# A helical minibinder at the tryptophan loop of a plant cysteine proteinase inhibitor

The most distinctive residue of this site was a tryptophan, set in a loop just after a proline and offering a broad ring for packing and an NH for hydrogen bonding. It belonged to the target, a cysteine proteinase inhibitor from flowering plants (Mesangiospermae). All structures and binding outcomes here were computed, not measured.

Target sequence: MALVGGIKEKEGSANSLEIETLAQFAIDEHNKKENALLEFHRVVNTKEQVVAGTIYYITLEATDGDKKKIYEAKIWVKPWANFKEVQEFKYVGDADAPAEGSSS

Starting 68-residue minibinder: SRLRRLAERRVERLRRLSPGNRKYGFIWRTAARALEAPEASEATYREIAEGMLRMTRSYLRERAAANQ

The binder initially surrounded that tryptophan, target Trp80, with Ile27, Thr30, Ala31 and Ala34 from helix 2 and Ile48 and Met55 from helix 3. Binder Arg33 and Glu47 formed salt bridges with target Glu48 and Lys78, respectively. In each trial a script made swaps in the incumbent, the best binder up to that point.

## The polar contacts around the tryptophan

With p.Arg29Tyr, p.Gly51Phe and p.Met52Phe installed, the binder was predicted to be far inferior. Its Arg29, on helix 2, had hydrogen-bonded to target Asn15, while Gly51 and Met52 on helix 3 only grazed target Trp80. The variant could not be placed reliably, so crowding by the new rings was only a possible explanation.

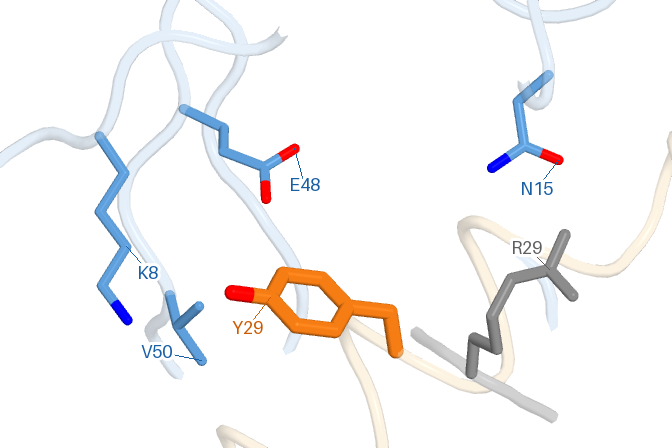
The p.Arg29Tyr swap overlaid on the earlier pose, with the old side chain gray, the new one orange, and target Lys8, Asn15, Glu48 and Val50 blue. Only one of the repeated predictions is pictured each time, with dashes for its possible hydrogen bonds; only those that persist from model to model count as bonds in the text.

After p.Glu39Tyr and p.Glu47Asp, the modelled complex was about as strong as before, and the incumbent stayed. Binder loop position 39 gave up a marginal contact with target Val50. On helix 3, the shorter Asp47 lost the packing and salt bridge with target Lys78 but hydrogen-bonded to Trp80, which may have compensated.

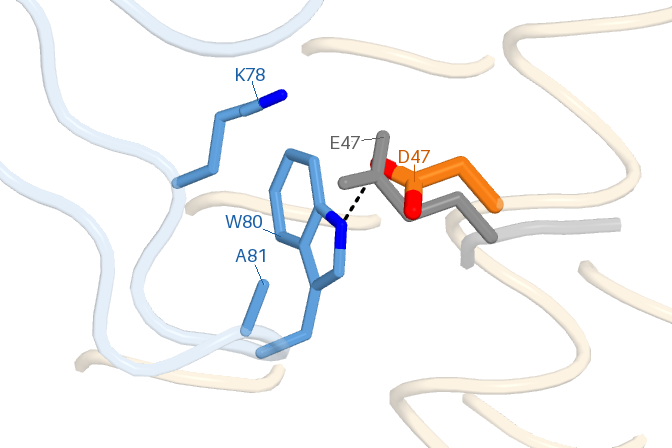
The p.Glu47Asp swap beside target Lys78, Trp80 and Ala81.

Carrying p.Glu47Gln and p.Ile48Val, the binder was expected to bind less readily. Glutamine removed the charge that had paired with target Lys78, and valine shortened a side chain that had rested on target Trp80. Either could have mattered, and no dependable pose emerged to show what replaced those contacts.

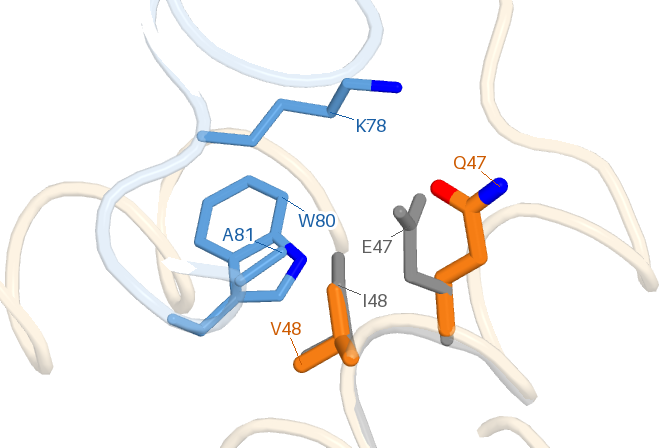
The p.Glu47Gln and p.Ile48Val swaps with target Lys78, Trp80 and Ala81.

Against this target, the variant with p.Arg29Ile, p.Ala31Tyr and p.Glu47Arg was a far worse predicted binder than the incumbent. Its placement was uncertain, but each swap had a plausible cost. Isoleucine could not keep the side-chain hydrogen bond to target Asn15, tyrosine added bulk where a methyl group had met Trp80, and arginine put a like charge near Lys78.

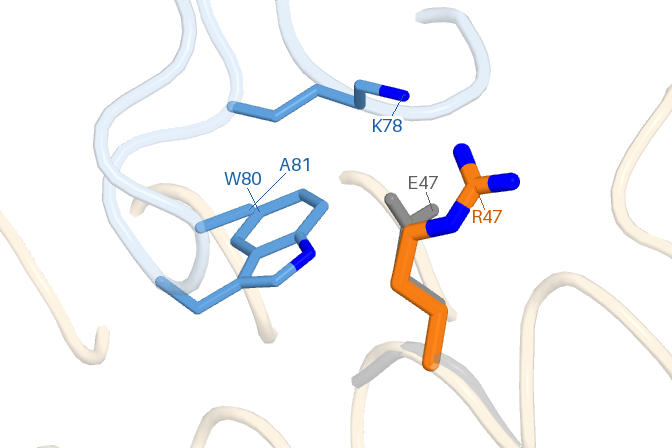
The p.Glu47Arg swap overlaid on the earlier pose, near target Lys78, Trp80 and Ala81.

## Helix 2 and the target loops

For this binder, p.Thr30Gln with p.Ala34Ser helped predicted binding, and the variant became the incumbent. Binder Thr30 had lain against target Pro79 and Trp80; Gln30 kept Pro79 and hydrogen-bonded to target Thr54 and Tyr56. Binder Ser34 retained alanine's contact with Trp80, added target Ala52, and hydrogen-bonded to the backbone of target Val51 and Gly53. A small hydroxyl seemed well suited to that loop backbone, although the swaps were not tested separately. Meanwhile, binder Arg33 gained a hydrogen bond to target Thr54, and binder Phe26 lost contact with target Val77.

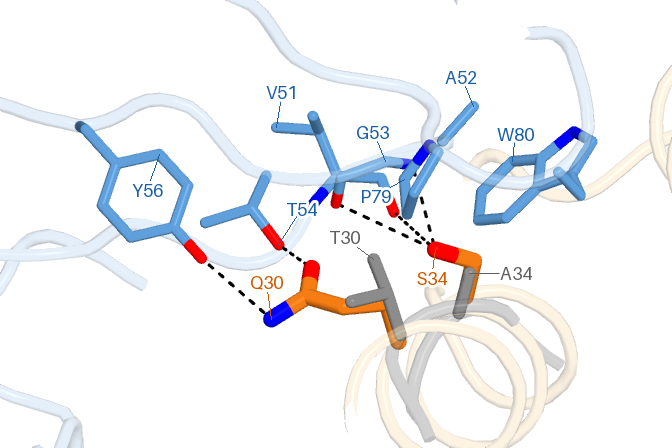
The p.Thr30Gln and p.Ala34Ser swaps among target Val51, Ala52, Gly53, Thr54, Tyr56, Pro79 and Trp80.

With p.Ala31Tyr and p.Met52Phe in place, the binder was computed to be far inferior. Its Ala31 had sat directly against target Trp80, with Met52 at the fringe of that ring. The added aromatics may have left the tryptophan too little room, though there was no trustworthy arrangement to inspect.

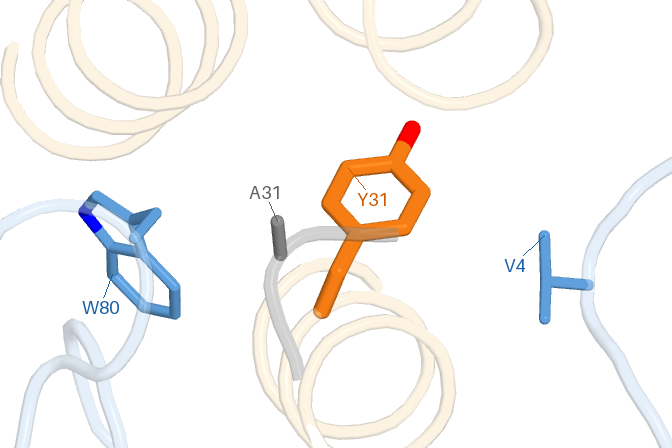
The p.Ala31Tyr swap with target Val4 and Trp80.

Owing to p.Arg22Leu and p.Gly51Ile, the modelled complex weakened greatly and had no well-defined geometry. Binder Arg22, on helix 2, had only brushed target Ala14 and Leu17, as binder Gly51 had brushed Trp80. Losing such light contacts explained little; perhaps the branched isoleucine filled space that glycine had left for the tryptophan.

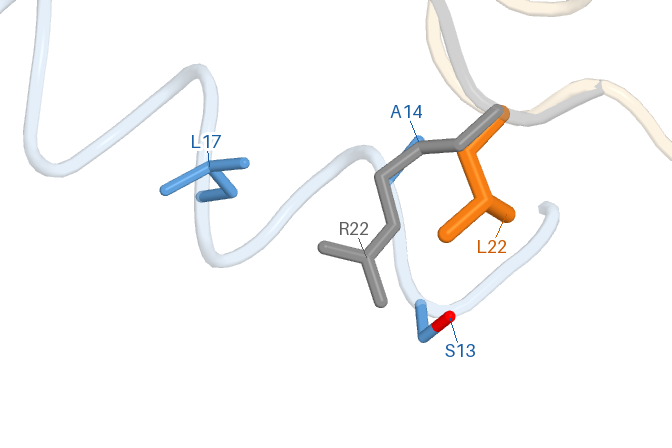
The p.Arg22Leu swap overlaid on the earlier pose, beside target Ser13, Ala14 and Leu17.

## The side chains lining Pro79 and Trp80 of the target

Bearing p.Phe26Leu and p.Ala31Met, the binder was predicted to bind much less readily. Its Phe26, on helix 2, had covered target Glu18 and Pro79, and its Ala31 had touched Trp80. Aromatic rings often stack well on proline, so leucine may have been a poor substitute, while methionine may have crowded the tryptophan. The pose was too uncertain to check either idea.

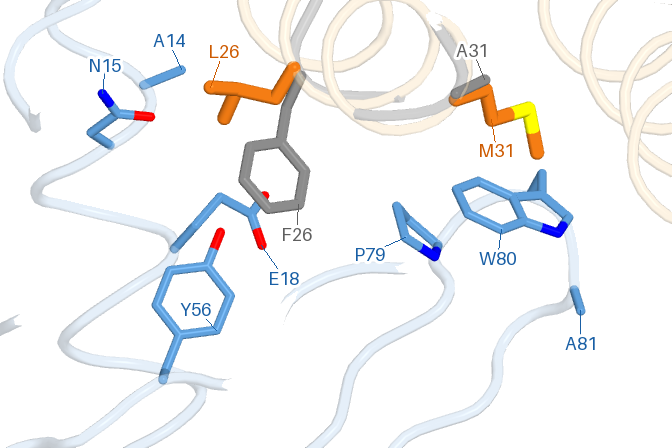
The p.Phe26Leu and p.Ala31Met swaps overlaid on the earlier pose, with target Glu18, Tyr56, Pro79 and Trp80.

Toward the target, the p.Ala31Val and p.Arg54Thr variant was a worse computed binder than the incumbent. Binder position 54, on helix 3, made no lasting contact in either form. Val31 reached target Pro79 as well as Trp80, but binder Phe26 came off Pro79, Ile27 came off Trp80, and Arg33 lost its hydrogen bond to target Thr54. Even modest extra bulk seemed to displace the neighbours.

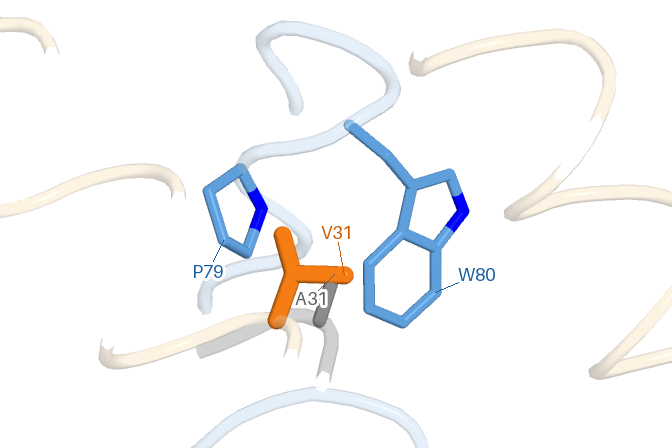
The p.Ala31Val swap against target Pro79 and Trp80.

In this binder, p.Ala31Met with p.Ile48Met hindered predicted binding. Both methionines lay against target Trp80, as their predecessors had, yet binder Phe26, Ile27 and Arg33 lost the same contacts as in the preceding trial. Both trials enlarged position 31, which suggested a shared steric cause without isolating it.

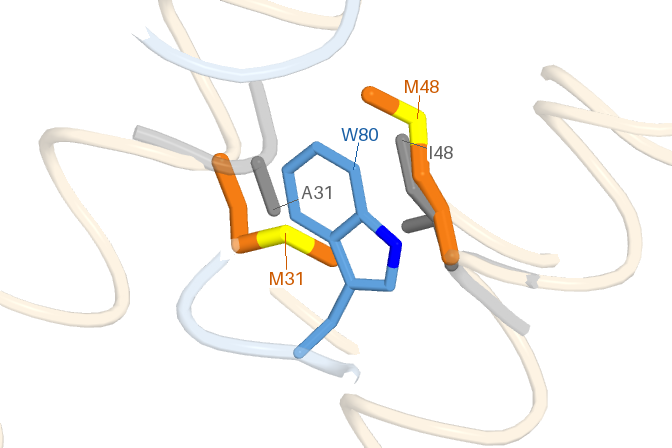
The p.Ile48Met and p.Ala31Met swaps around target Trp80.

With p.Gln30Thr and p.Ala37Thr installed, the binder was predicted to be superior and took over as incumbent. Restoring Thr30 traded the hydrogen bonds to target Thr54 and Tyr56 for packing against Gly53 and Trp80, with Pro79 retained. In the binder's loop, Thr37 leaned on target Val50 where alanine had met Val51. Glutamine's hydrogen bonds were evidently dispensable here, though either swap could have supplied the gain.

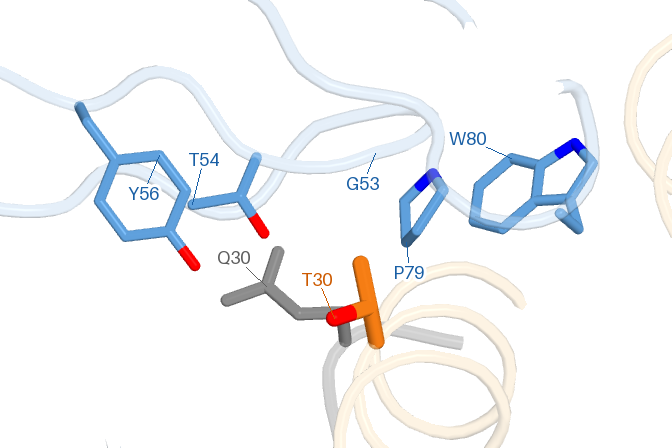
The p.Gln30Thr swap among target Gly53, Thr54, Tyr56, Pro79 and Trp80.

As a result of p.Ala31Arg, p.Glu47Trp and p.Ile48Thr, the computed complex weakened sharply, leaving no credible pose. Binder Ala31 and Ile48 had given target Trp80 nonpolar surroundings, which a long cation and a small polar residue would probably disrupt. The new tryptophan also lacked the charge that had paired with target Lys78.

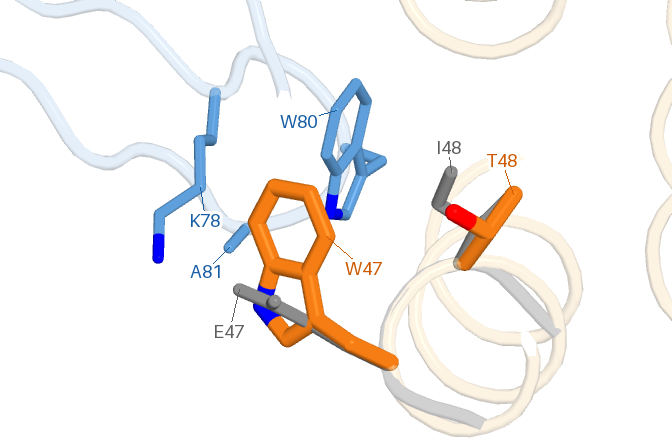
The p.Glu47Trp and p.Ile48Thr swaps overlaid on the earlier pose, near target Lys78, Trp80 and Ala81.

Given p.Ser34Ala and p.Met55Ala, the binder was expected to bind far less readily. Without its hydroxyl, position 34 lost the hydrogen bonds to the backbone of target Val51 and Gly53 and merely skimmed the surface. Binder Ala55 no longer held target Trp80, and Thr30 slipped off target Gly53. Polar anchoring and nonpolar cover went together, so their shares of the loss remained unknown.

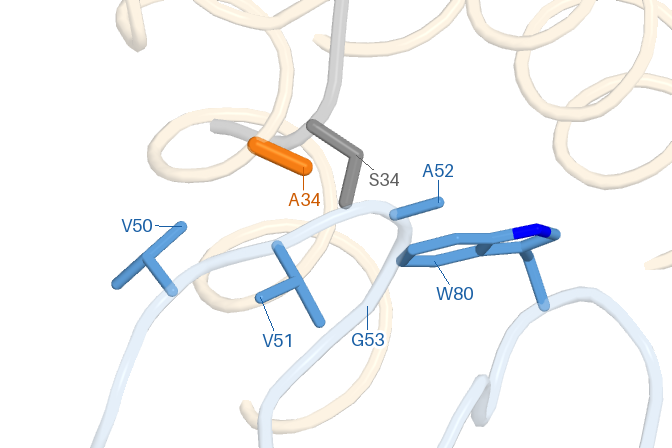
The p.Ser34Ala swap beside target Val50, Val51, Ala52, Gly53 and Trp80.

As a partner for the target, the p.Phe26Met and p.Ile48Leu variant was predicted to be worse than the incumbent. Binder Phe26 had spanned target Glu18, Tyr56 and Pro79, whereas methionine scarcely reached Glu18. Binder Leu48 still met target Trp80, and Glu47 gained a hydrogen bond to it, making the missing phenyl ring the likelier cause.

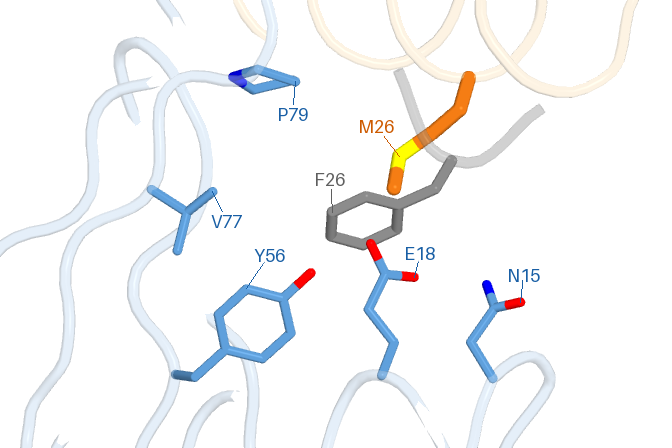
The p.Phe26Met swap with target Asn15, Glu18, Tyr56, Val77 and Pro79.

## Helix 3 and the binder loops

For this binder, p.Pro19Arg with p.Thr44Leu aided modelled binding, and both were carried forward. Loop position 19 had no persistent target contact before or after. On helix 3, Leu44 rested on target Ala52 as threonine had, and binder Glu47 added a hydrogen bond to target Trp80. Leucine may have matched the alanine's methyl group better, though an indirect effect of Arg19 remained possible.

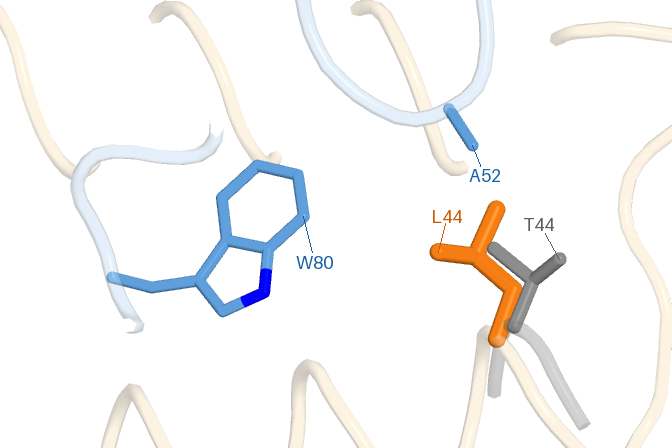
The p.Thr44Leu swap near target Ala52 and Trp80.

With p.Ser41Asp, p.Leu53Ala and p.Thr56Ile introduced, the binder was computed to be superior and became the incumbent. Neither its loop position 41 nor helix 3 positions 53 and 56 engaged the target steadily, before or after. The contacts did not explain the gain; an effect on the binder's own fold was one possibility.

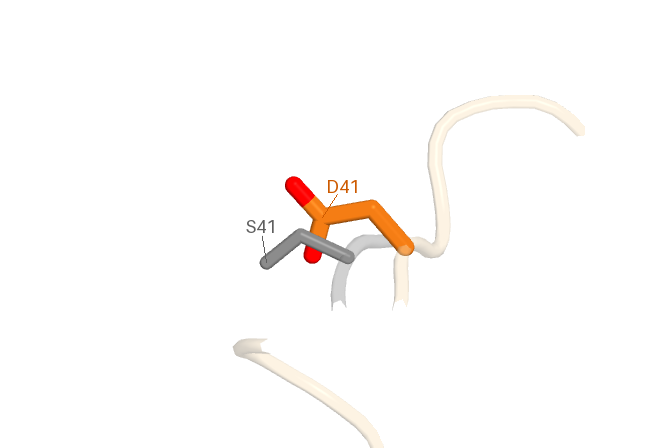
The p.Ser41Asp swap, with no target residue near enough to be drawn.

## The aromatic and charged flanks

Owing to p.Phe26Leu and p.Ala31Phe, the predicted complex weakened greatly. The binder lost the ring that had covered target Glu18, Tyr56 and Pro79, and gained one where alanine had fitted against Trp80. No reliable pose was found, but the result agreed with a need for breadth at position 26 and little bulk at 31.

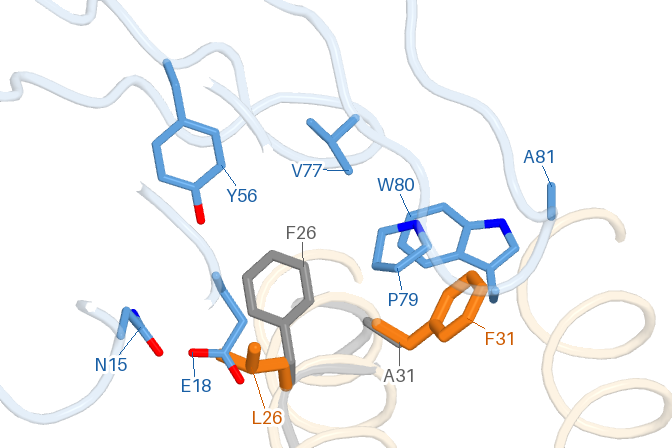
The p.Phe26Leu and p.Ala31Phe swaps overlaid on the earlier pose, with target Glu18, Tyr56, Pro79 and Trp80.

Carrying p.Arg33Val and p.Glu47Asp, the binder was expected to bind much less readily. Its Val33 kept contact with target Val50 but lost the salt bridge to Glu48 and the hydrogen bond to Thr54. Its Asp47 still hydrogen-bonded to target Trp80 but let go of Lys78, while binder Thr30 regained packing against Trp80. Aspartate had been tolerated in an earlier background, so suspicion fell on losing the arginine, or both salt bridges together.

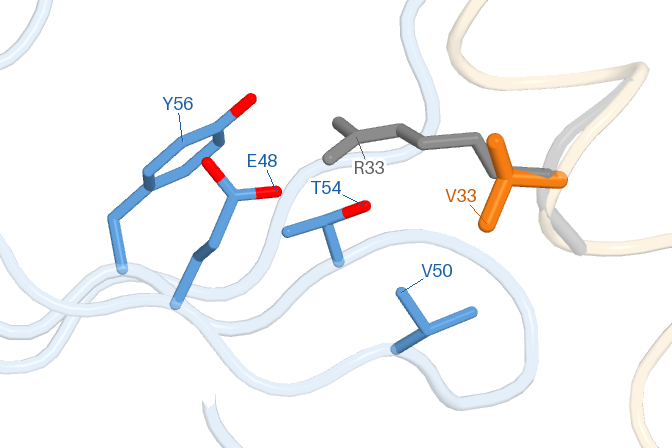
The p.Arg33Val swap beside target Glu48, Val50, Thr54 and Tyr56.

Against the target, the p.Glu47Leu and p.Ile48Glu variant was a far worse predicted binder than the incumbent, and its position could not be settled. Leucine could supply neither the salt bridge to target Lys78 nor the hydrogen bond to Trp80. Glutamate replaced an isoleucine that had lain against that tryptophan, where burying a charge would probably be costly.

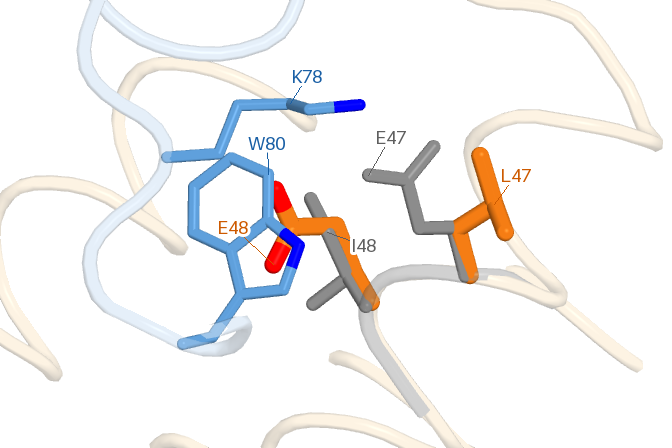
The p.Glu47Leu and p.Ile48Glu swaps overlaid on the earlier pose, with target Lys78 and Trp80.

## The whole interface

The best design carried p.Pro19Arg, p.Ala34Ser, p.Ala37Thr, p.Ser41Asp, p.Thr44Leu, p.Leu53Ala and p.Thr56Ile, with position 30 back at threonine. It was predicted to bind far better than the starting design, through a confidently modelled interface.

Final sequence: SRLRRLAERRVERLRRLSRGNRKYGFIWRTAARSLETPEADEALYREIAEGMARMIRSYLRERAAANQ

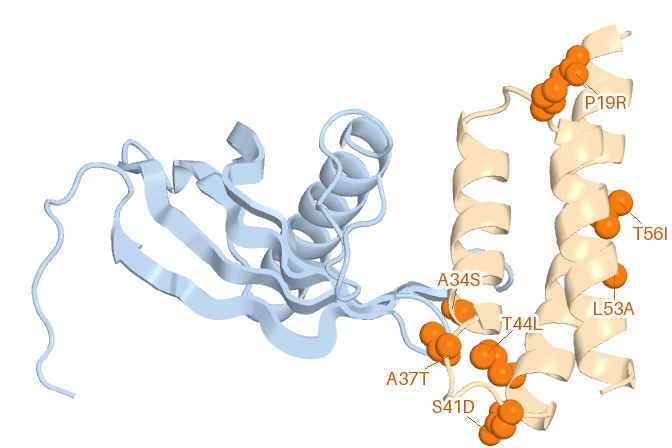
The whole final complex, with the target pale blue, the binder pale orange, and side chains that differ from the start as orange spheres.

The predictions favored a close nonpolar lining for target Trp80, built from binder Ile27, Ala31, Ile48 and Met55. Beside it, they favored an aromatic Phe26 across target Glu18, Tyr56 and Pro79, and a compact Thr30 against target Gly53 and Pro79. Along the target's other loop, the preferred binder offered a small hydroxyl, Ser34, to the backbone of Val51 and Gly53, with its Thr37 on Val50 and its Leu44 on Ala52. Long, charged side chains completed the pattern, binder Arg33 pairing with target Glu48 and binder Glu47 with target Lys78.

The predictions disfavored variants that enlarged binder Ala31 or Gly51, removed the ring at 26, replaced Ile48 or Arg33, lost the negative charge at 47, or trimmed Ser34 and Met55 together. Because every trial combined swaps, each of these preferences remained an inference about the individual position.